# Seminar notes: one nanobody, one target, one step at a time

The target is a DUF433 domain-containing protein from a Gemmataceae bacterium.

Target sequence: MPERVEYEYLKPKRGSSYRQLCVNGRIRAEILYRKTIGLEPQSPAEVAQDYGLPIEAVLEAIHYCEHNQEVLEADRAMESASIRAHGLDRWPHAPKDYRPDP

Starting nanobody sequence, numbered sequentially like the target: EVQLVESGGGLVQPGGSLRLSCAASGRTDYTAASGWFRQAPGKGRELVASILVYDGRTYYPDSVEGRFTISRDNAKRMVYLQMNSLRAEDTAVYYCAALVIDYSDKITTYWGQGTQVTVSS

A model of the two together, with the target as the first chain:
């Protein structure tokens, strides 16, 4: 049987095209993780406060993302392919809320 | 929700250059693509550049290809449009746009207020 890390907060999101796990089945783990990296990273505590989550949930999301980069890459590739297939990268679908300023 | 604020527009002579900036704030984490549109007086809105966040692929219509370059700085939450070899027909209000796919997979486009670019002899 494959070895798995037990997760308290991370669960599959029902009906989602994304493969990554989500905190409470809602917030994709990558979204929390990316707030903690880059040139102006937030601490896990700051991210937890911003999202109204226990810090343990944010730490779990970070750990998951660090150990499952291939899943994250597959999700982002799928997202980009979907955008290209629907022509959204050229915005041929008129944006629904576009308007020139009065 | 994402807020976008453009800057860097102005008056420039034909053949000149301008660099537009777009500062993003709010829930920028879900942004899947960024773009620049323009609208000349009496005309419809036109896409002039877009960039996919994940792979950095860009798109330009023939009218600006080779002259305009879109780029992103994710850490600063900035999107740029470098416009070179400007022509009178580039005169328009330029709008920054963000295509967002949220955690419920809903697609929404957010717009800035626009910045005027005028190319005149």
């Amino acid at each position: 049987m494959p070895e798995r890390v037990e997760y308290e907060y991370l669960k599959p999101k029902r009906g989602s095209s994304y493969r990554q796990l989500c905190v409470n089945g809602r917030i994709r783990a990558e979204i929390l993780y990316r707030k903690t990296i880059g040139l102006e990273p937030q601490s896990p505590a700051e991210v937890a406060q911003d999202y109204g989550l226990p810090i343990e949930a944010v730490l779990e999301a970070i750990h998951y993302c660090e150990h499952n980069q291939e899943v994250l890459e597959a999700d982002r590739a799928m997202e980009s392919a979907s955008i290209r297939a629907h022509g959204l990268d050229r915005w041929p679908h008129a944006p629904k809320d576009y308007r020139p300023d009065p | 929700e994402v807020q976008l604020v453009e800057s860097g527009g102005g008056l420039v002579q034909p053949g000149g250059s301008l660099r537009l900036s777009c500062a993003a704030s709010g829930r920028t984490d879900y942004t899947a693509a960024s773009g620049w549109f323009r609208q000349a007086p009496g005309k419809g809105r036109e896409l002039v550049a877009s960039i996919l966040v994940y792979d950095g692929r860009t798109y330009y219509p023939d009218s600006v290809e080779g002259r305009f370059t879109i780029s992103r700085d994710n850490a600063k939450r900035m999107v740029y449009l470098q416009m070179n070899s400007l022509r009178a027909e580039d005169t328009a209000v330029y709008y920054c746009a963000a295509l967002v796919i949220d955690y419920s997979d809903k697609i929404t486009t957010y717009w800035g207020q626009g910045t005027q670019v005028t190319v005149s002899s």

Everything here is computed: a structure prediction model, not a laboratory assay, supplies the structures and decides how each step fares.

## Y30L + S34R + G35H

We begin in CDR1 of the binder, with three replacements at once. In the starting design, Y30 rests against the target's I31, while S34 and G35 only graze the target's W91.

The Y30L + S34R + G35H variant's predicted affinity probably stays level with that of the parent sequence, so the starting design remains the parent. The model doesn't place any of the three new side chains with confidence. The contacts therefore can't tell us whether the replacements are harmless or offset one another.

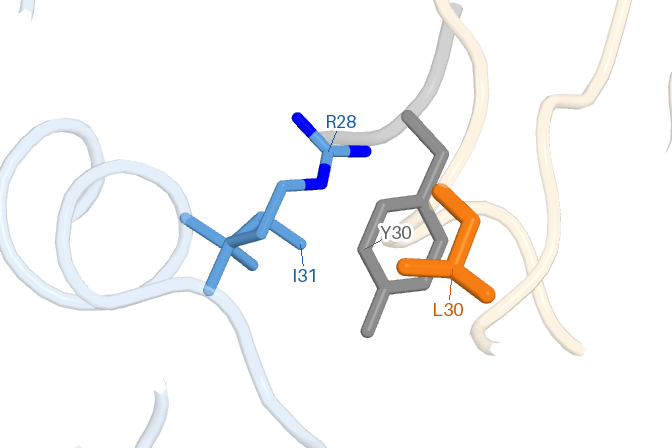
Close-up of Y30L, with the old side chain in gray, the new one in orange and the target's R28 and I31 in blue. The close-ups each come from a single predicted structure, whose polar contacts are dashed; the text counts only contacts that most of the models share.

## R57Y

Now CDR2. The binder's R57 lies against R84, an arginine on a target helix, so two positive charges sit close together. This step replaces R57 with tyrosine.

Predicted affinity after R57Y stands far above that of the parent sequence, and R57Y is carried forward. Y57 still rests against R84. Elsewhere, the binder's R45 gains a backbone-to-backbone hydrogen bond with the target's K96, though A33 and S50 lose their contact with W91. A likely reason is that the charge clash is gone and an aromatic ring now covers the arginine.

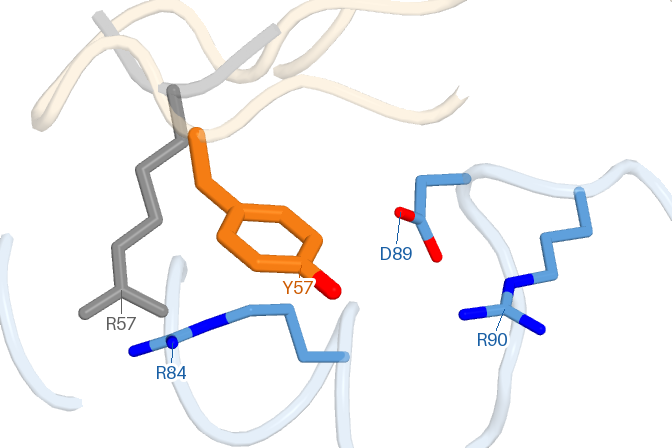
Close-up of R57Y, with the target's R84, D89 and R90.

## Y30F

Back to position 30 in CDR1, this time alone. Y30 still leans on the target's I31, and phenylalanine is the same ring without its hydroxyl.

As a result of Y30F, predicted affinity holds, and the parent sequence stays as it was. F30 keeps the contact with I31. The hydroxyl makes no hydrogen bond to the target in the parent's model, which probably explains why losing it costs so little.

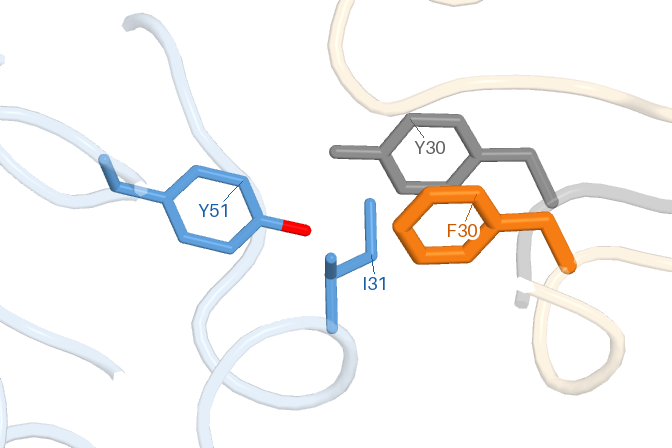
Close-up of Y30F, with the target's I31 and Y51.

## D55T + Y59F + A97I

This step spans two loops. In CDR2, the binder's D55 forms a hydrogen bond to the target's S80 and a salt bridge with R84, and Y59 lies against R90. In CDR3, A97 touches W91.

On this prediction, D55T + Y59F + A97I would make binding weaker, so the parent sequence is kept. T55 still touches S80, but the salt bridge is gone, and neither F59 nor I97 holds a lasting contact with the target. Losing the negative charge opposite R84 may contribute, though the three replacements can't be separated here.

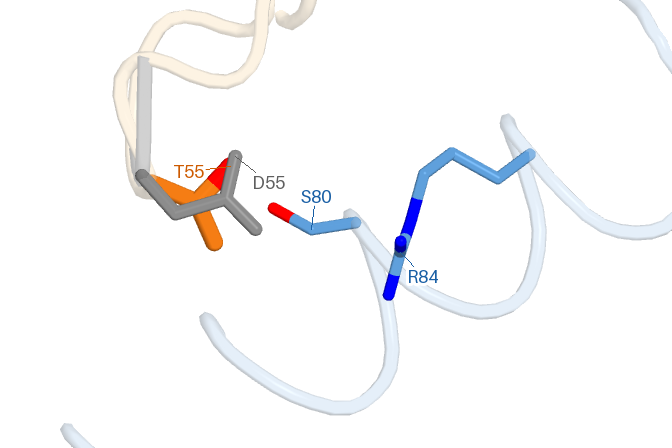
Close-up of D55T, with the target's S80 and R84.

## G35M + A97M + D105L

Three more replacements, at the middle and edge of the interface. G35 grazes the target's W91 and A97 rests on it. D105, in CDR3, does more: it hydrogen-bonds to S16, touches Y18 and forms a salt bridge with R28.

Per the model, binding after G35M + A97M + D105L, relative to the parent sequence, moves sharply downward. The parent stays. M35 just reaches L88 and D89, M97 settles on P95, and L105 lies against S17. The binder's F37 also loses W91. Leucine can't replace aspartate's charge near R28, a plausible part of the loss, but not one this step isolates.

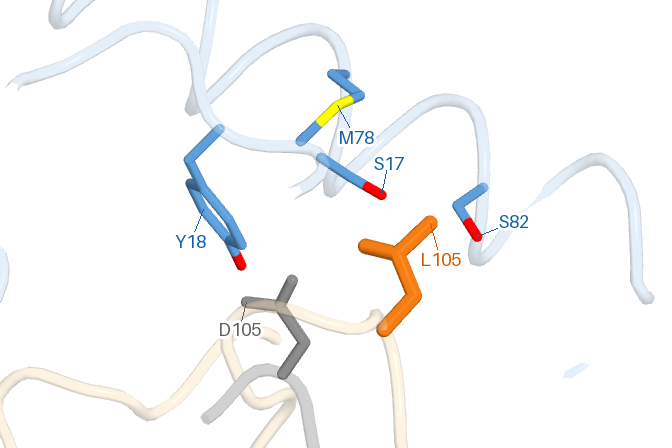
Close-up of D105L, with the old binder laid onto the new pose and the target's S17, Y18, M78 and S82.

## L52K

Position 52, in CDR2, sits over the target's helix. The binder's L52 touches S80, I83 and R84 there, plus D89 in the neighboring loop. The replacement is lysine.

The L52K variant's predicted affinity probably sinks far below that of the parent sequence, which is retained. The model finds no reliable position for K52. One likely problem is charge: lysine brings a second positive group close to R84, where leucine was neutral.

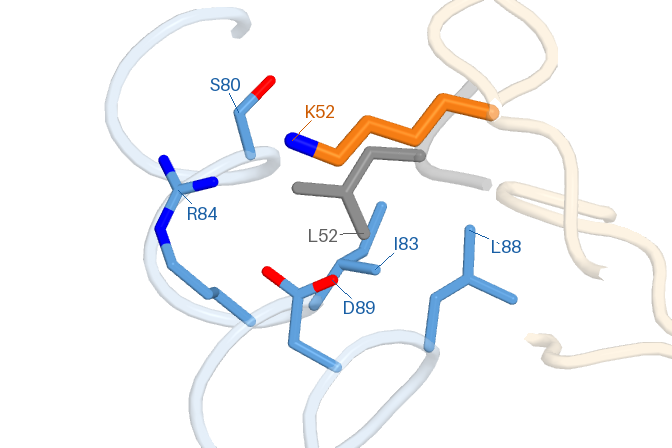
Close-up of L52K, with the target's S80, I83, R84, L88 and D89.

## R27F + Y30F + Y103S

Here Y30F returns with two companions. In the parent, the binder's R27 lies against the target's Y51 and Y30 against I31. Y103, in CDR3, touches I27 and makes a hydrogen bond to K13 through its backbone.

Predicted affinity after R27F + Y30F + Y103S stands above that of the parent sequence, and all three replacements are carried forward. F27 now rests on K35, F30 reaches E30, I31, R34 and R76, and S103 touches I31. D29 trades its salt bridge with K35 for a backbone hydrogen bond to R76.

Y30F alone made no difference earlier, so the gain probably depends on R27F, Y103S or the combination. Removing a positive charge near R34 and K35 is one possible reason.

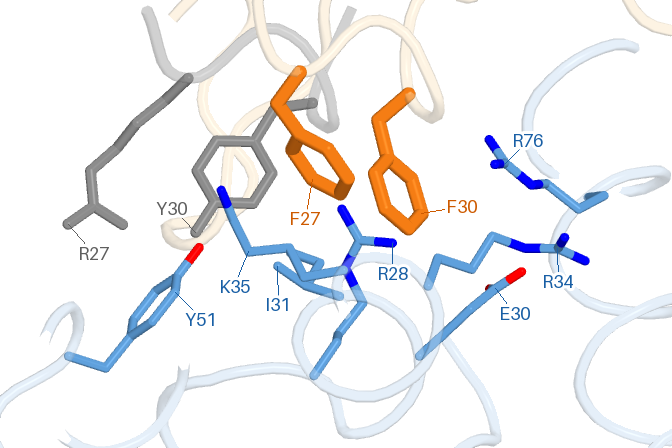
Close-up of Y30F and R27F, with the target's R28, E30, I31, R34, K35, Y51 and R76.

## Y57Q

We return to position 57, where the parent now has tyrosine lying against the target's R84. Glutamine is also uncharged, but it has no ring.

As a result of Y57Q, predicted affinity decreases sharply, and Y57 stays. Q57 only brushes R84. Farther away, F30 loses its contacts with E30 and R34. Since glutamine also avoids the charge clash, the comparison suggests that the aromatic ring itself matters here.

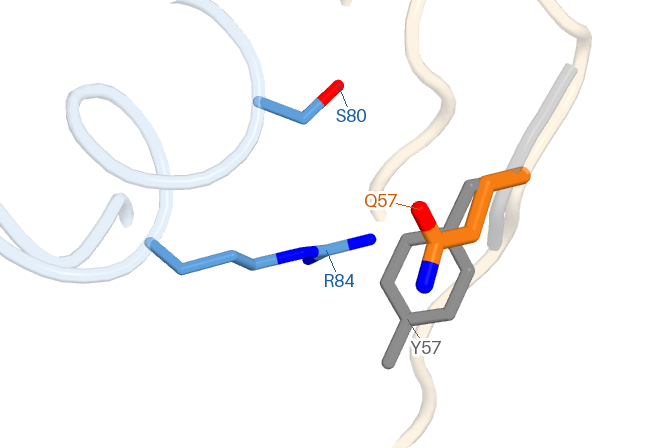
Close-up of Y57Q, with the old binder laid onto the new pose and the target's S80 and R84.

## L52G

Position 52 again. In the current parent, the binder's L52 rests against the target's R84 and D89. Glycine removes the side chain altogether.

On this prediction, L52G would make binding much weaker, so leucine is kept. The model gives no dependable placement for G52. The simplest inference is that glycine has nothing with which to replace leucine's nonpolar contact.

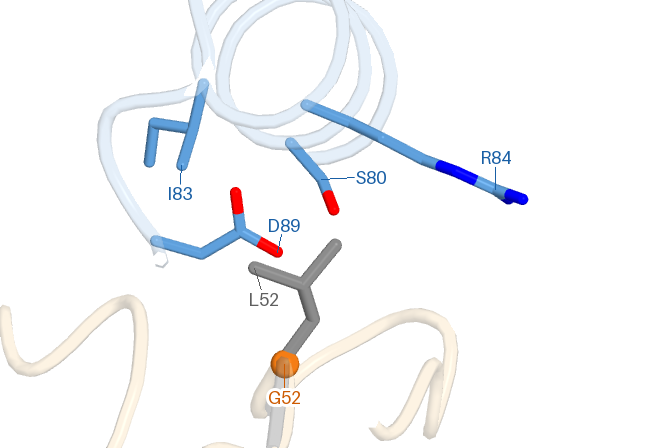
Close-up of L52G, with the variant laid onto the earlier design's pose and the target's S80, I83, R84 and D89.

## L52Y

If removing bulk is one test of position 52, adding it is another. L52 still touches the target's R84 and D89, and the replacement is the larger, aromatic tyrosine.

Per the model, binding after L52Y, relative to the parent sequence, moves far downward, and L52 remains. Y52 can't be placed with confidence either. Tyrosine may simply be too large for the space leucine occupies, though an uncertain placement can't confirm that.

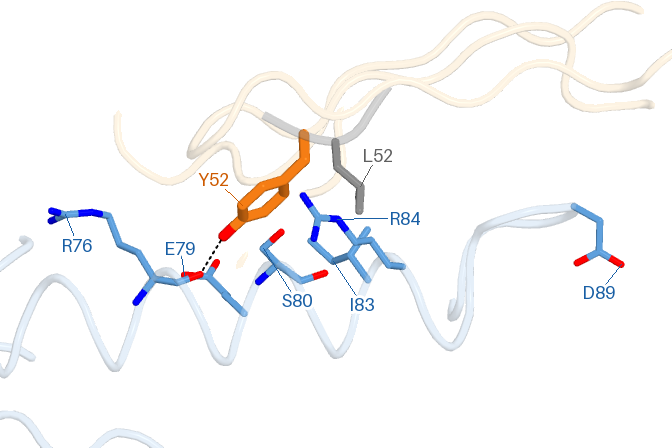
Close-up of L52Y, with the target's R76, E79, S80, I83, R84 and D89.

## I101V

In CDR3, the binder's I101 rests against the target's E79. Valine is also nonpolar and branched, but one carbon smaller.

The I101V variant's predicted affinity probably rises above that of the parent sequence, so V101 is carried forward. It keeps the contact with E79, while D29 loses its backbone hydrogen bond to R76. Nothing in these contacts accounts for the improvement.

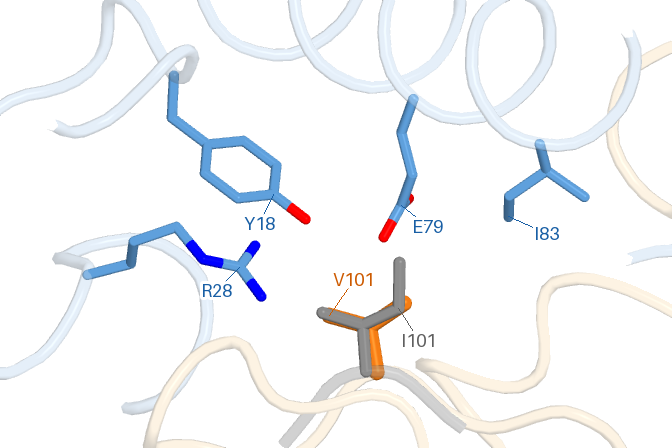
Close-up of I101V, with the target's Y18, R28, E79 and I83.

## F30P + L52I + D105M

This step touches three loops. The binder's F30 lies against the target's E30, I31 and R34, and L52 against R84 and D89. D105 touches Y18 and forms salt bridges with K13 and R28.

Predicted affinity after F30P + L52I + D105M stands far below that of the parent sequence, which is unchanged. None of the new side chains has a trustworthy position. Methionine can't supply the charge that D105 offers K13 and R28, but the step doesn't show how much each replacement costs.

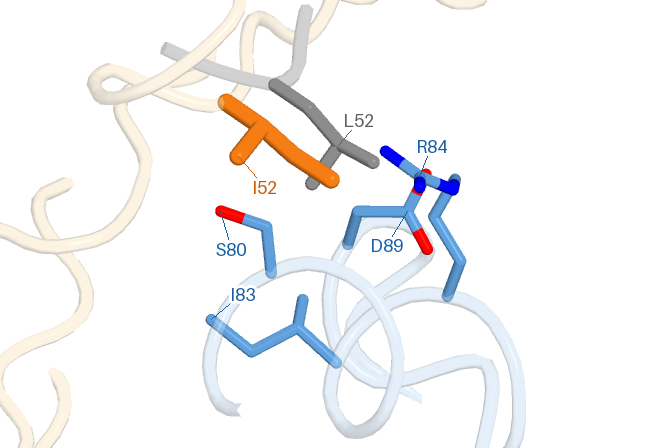
Close-up of L52I, with the target's S80, I83, R84 and D89.

## D105G

Now position 105 on its own. The binder's D105 has its salt bridges with the target's K13 and R28 and its contact with Y18. Glycine takes away the whole side chain.

As a result of D105G, predicted affinity decreases, and D105 stays. G105 only skims Y18. The binder's D102 gains a backbone hydrogen bond to R28, but that evidently doesn't compensate. The likely reason is the missing negative charge between two positive target residues.

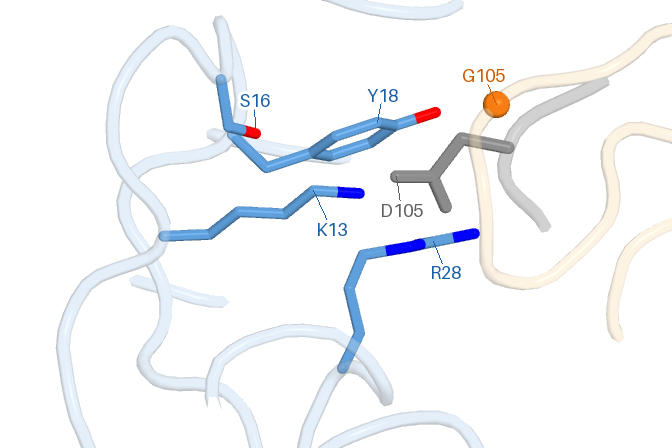
Close-up of D105G, with the target's K13, S16, Y18 and R28.

## L99D

L99, in CDR3, rests among the target's I83, L88 and W91. This step replaces it with aspartate.

On this prediction, L99D would make binding much weaker, and the parent sequence keeps L99. D99 touches W91 but no longer I83 or L88, and T109 loses its hydrogen bond to W91. A charged group is probably a poor match for this largely nonpolar surface.

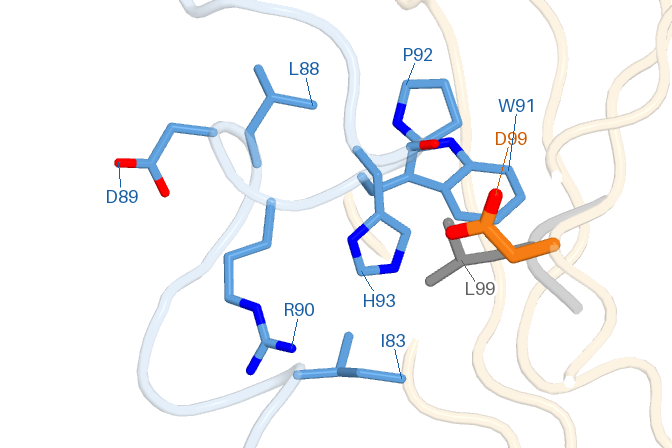
Close-up of L99D, with the target's I83, L88, D89, R90, W91, P92 and H93.

## T108N

T108 is also in CDR3, but it has no lasting contact with the target. Asparagine is another polar, uncharged residue.

Per the model, binding after T108N, relative to the parent sequence, moves upward, and N108 is carried forward. It makes no lasting contact either, so the interface offers no explanation.

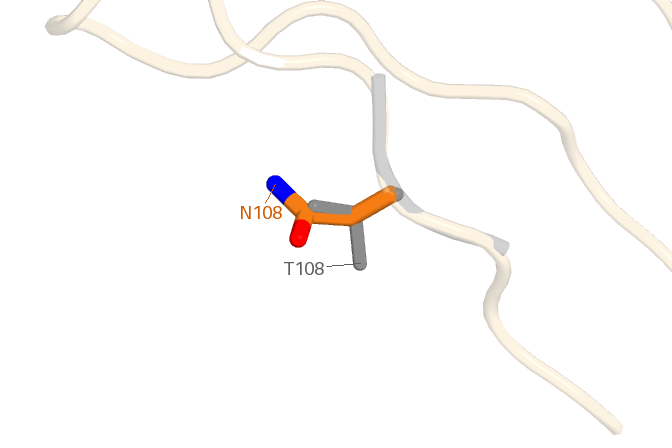
Close-up of T108N, where no target residue is near enough to be drawn.

## F27A + D29N + D105Q

Two replacements fall in CDR1 and one in CDR3. The binder's F27 rests on the target's R34 and K35. D29 touches R34 and makes a backbone hydrogen bond to R76. D105 holds its salt bridges with K13 and R28 and touches Y18.

The F27A + D29N + D105Q variant's predicted affinity probably sinks far below that of the parent sequence, which stays. A27 loses lasting contact, N29 forms hydrogen bonds with R34, and Q105 keeps Y18 and gains a hydrogen bond to S16. Glutamine is polar but uncharged, so the lost salt bridges may contribute, alongside the changes in CDR1.

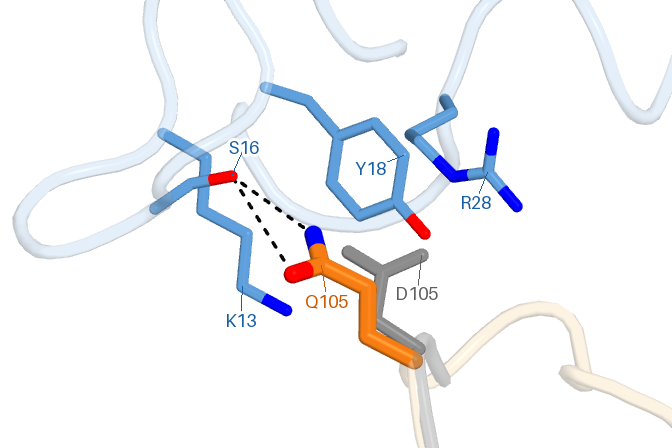
Close-up of D105Q, with the target's K13, S16, Y18 and R28.

## D105N

This step puts a finer question to D105, which still pairs with the target's K13 and R28 and touches Y18. Asparagine is nearly the same size as aspartate but carries no charge.

Predicted affinity after D105N stands far below that of the parent sequence, so aspartate is kept. N105 still touches Y18 and hydrogen-bonds to R28. With shape and polarity largely preserved, the negative charge looks like the feature that matters.

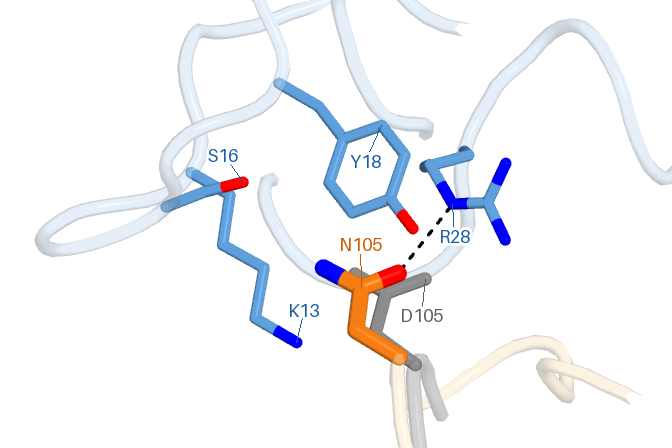
Close-up of D105N, with the target's K13, S16, Y18 and R28.

## G35H + Y59F + I107A

These three replacements surround the target's L88-to-W91 stretch. The binder's G35 skims W91, Y59 lies against R90, and I107 lightly touches L88.

As a result of G35H + Y59F + I107A, predicted affinity decreases sharply, and the parent sequence stands. The whole binder shifts: H35 and F59 now rest on L88 and A107 on H93, while F37 and L47 lose W91. With the pose moving and three replacements made together, no single cause can be named.

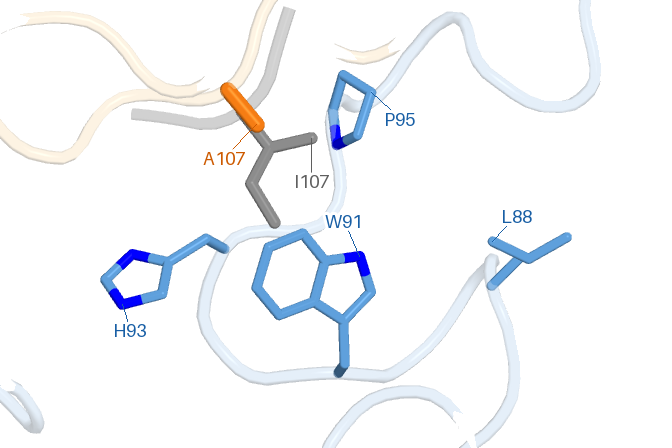
Close-up of I107A, with the target's L88, W91, H93 and P95.

## D55N

Finally, D55 in CDR2. In the current parent it only skims the target's S80, although a salt bridge with R84 appears in some earlier models. Asparagine keeps the size and drops the charge.

On this prediction, D55N would make binding much weaker, so D55 stays. N55 has no reliable placement. A negative charge near R84 may help even without a steady contact, but the model's contacts leave that uncertain.

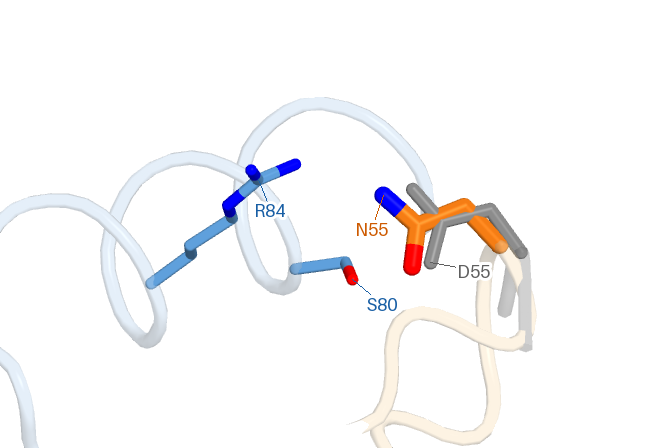
Close-up of D55N, with the variant laid onto the earlier design's pose and the target's S80 and R84.

## The overall best

The best design carries R27F, Y30F, R57Y, I101V, Y103S and T108N, and its predicted affinity is far above that of the starting design.

Final nanobody sequence: EVQLVESGGGLVQPGGSLRLSCAASGFTDFTAASGWFRQAPGKGRELVASILVYDGYTYYPDSVEGRFTISRDNAKRMVYLQMNSLRAEDTAVYYCAALVVDSSDKINTYWGQGTQVTVSS

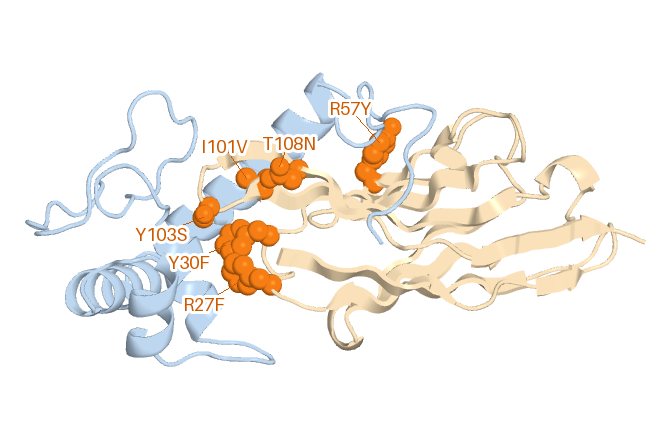
The whole final complex, with the target in pale blue, the binder in pale orange and the side chains that differ from the start as orange spheres.

## What this target wants from a binder

The predictions favor a binder that matches the target's positive charges without adding its own beside them. Position 105 wants aspartate, facing K13 and R28; glycine and asparagine each fail there alone. Position 55 also favors aspartate, though its contact with R84 comes and goes.

Opposite R84, position 57 favors tyrosine over both arginine and glutamine: an aromatic ring, not merely a neutral side chain. Next to it, position 52 wants leucine. Lysine, glycine and tyrosine each lose heavily, while isoleucine was tried only in company. Position 99 also favors leucine, against I83, L88 and W91, and aspartate is one to avoid.

Position 30 accepts tyrosine or phenylalanine equally well when changed alone. Phenylalanine at 27 and serine at 103 arrive in a favorable group, so their separate value is unknown. Valine at 101 and asparagine at 108 are favored for reasons the contacts don't reveal. Positions 35, 59 and 97 changed only in groups, so they support no firm rule.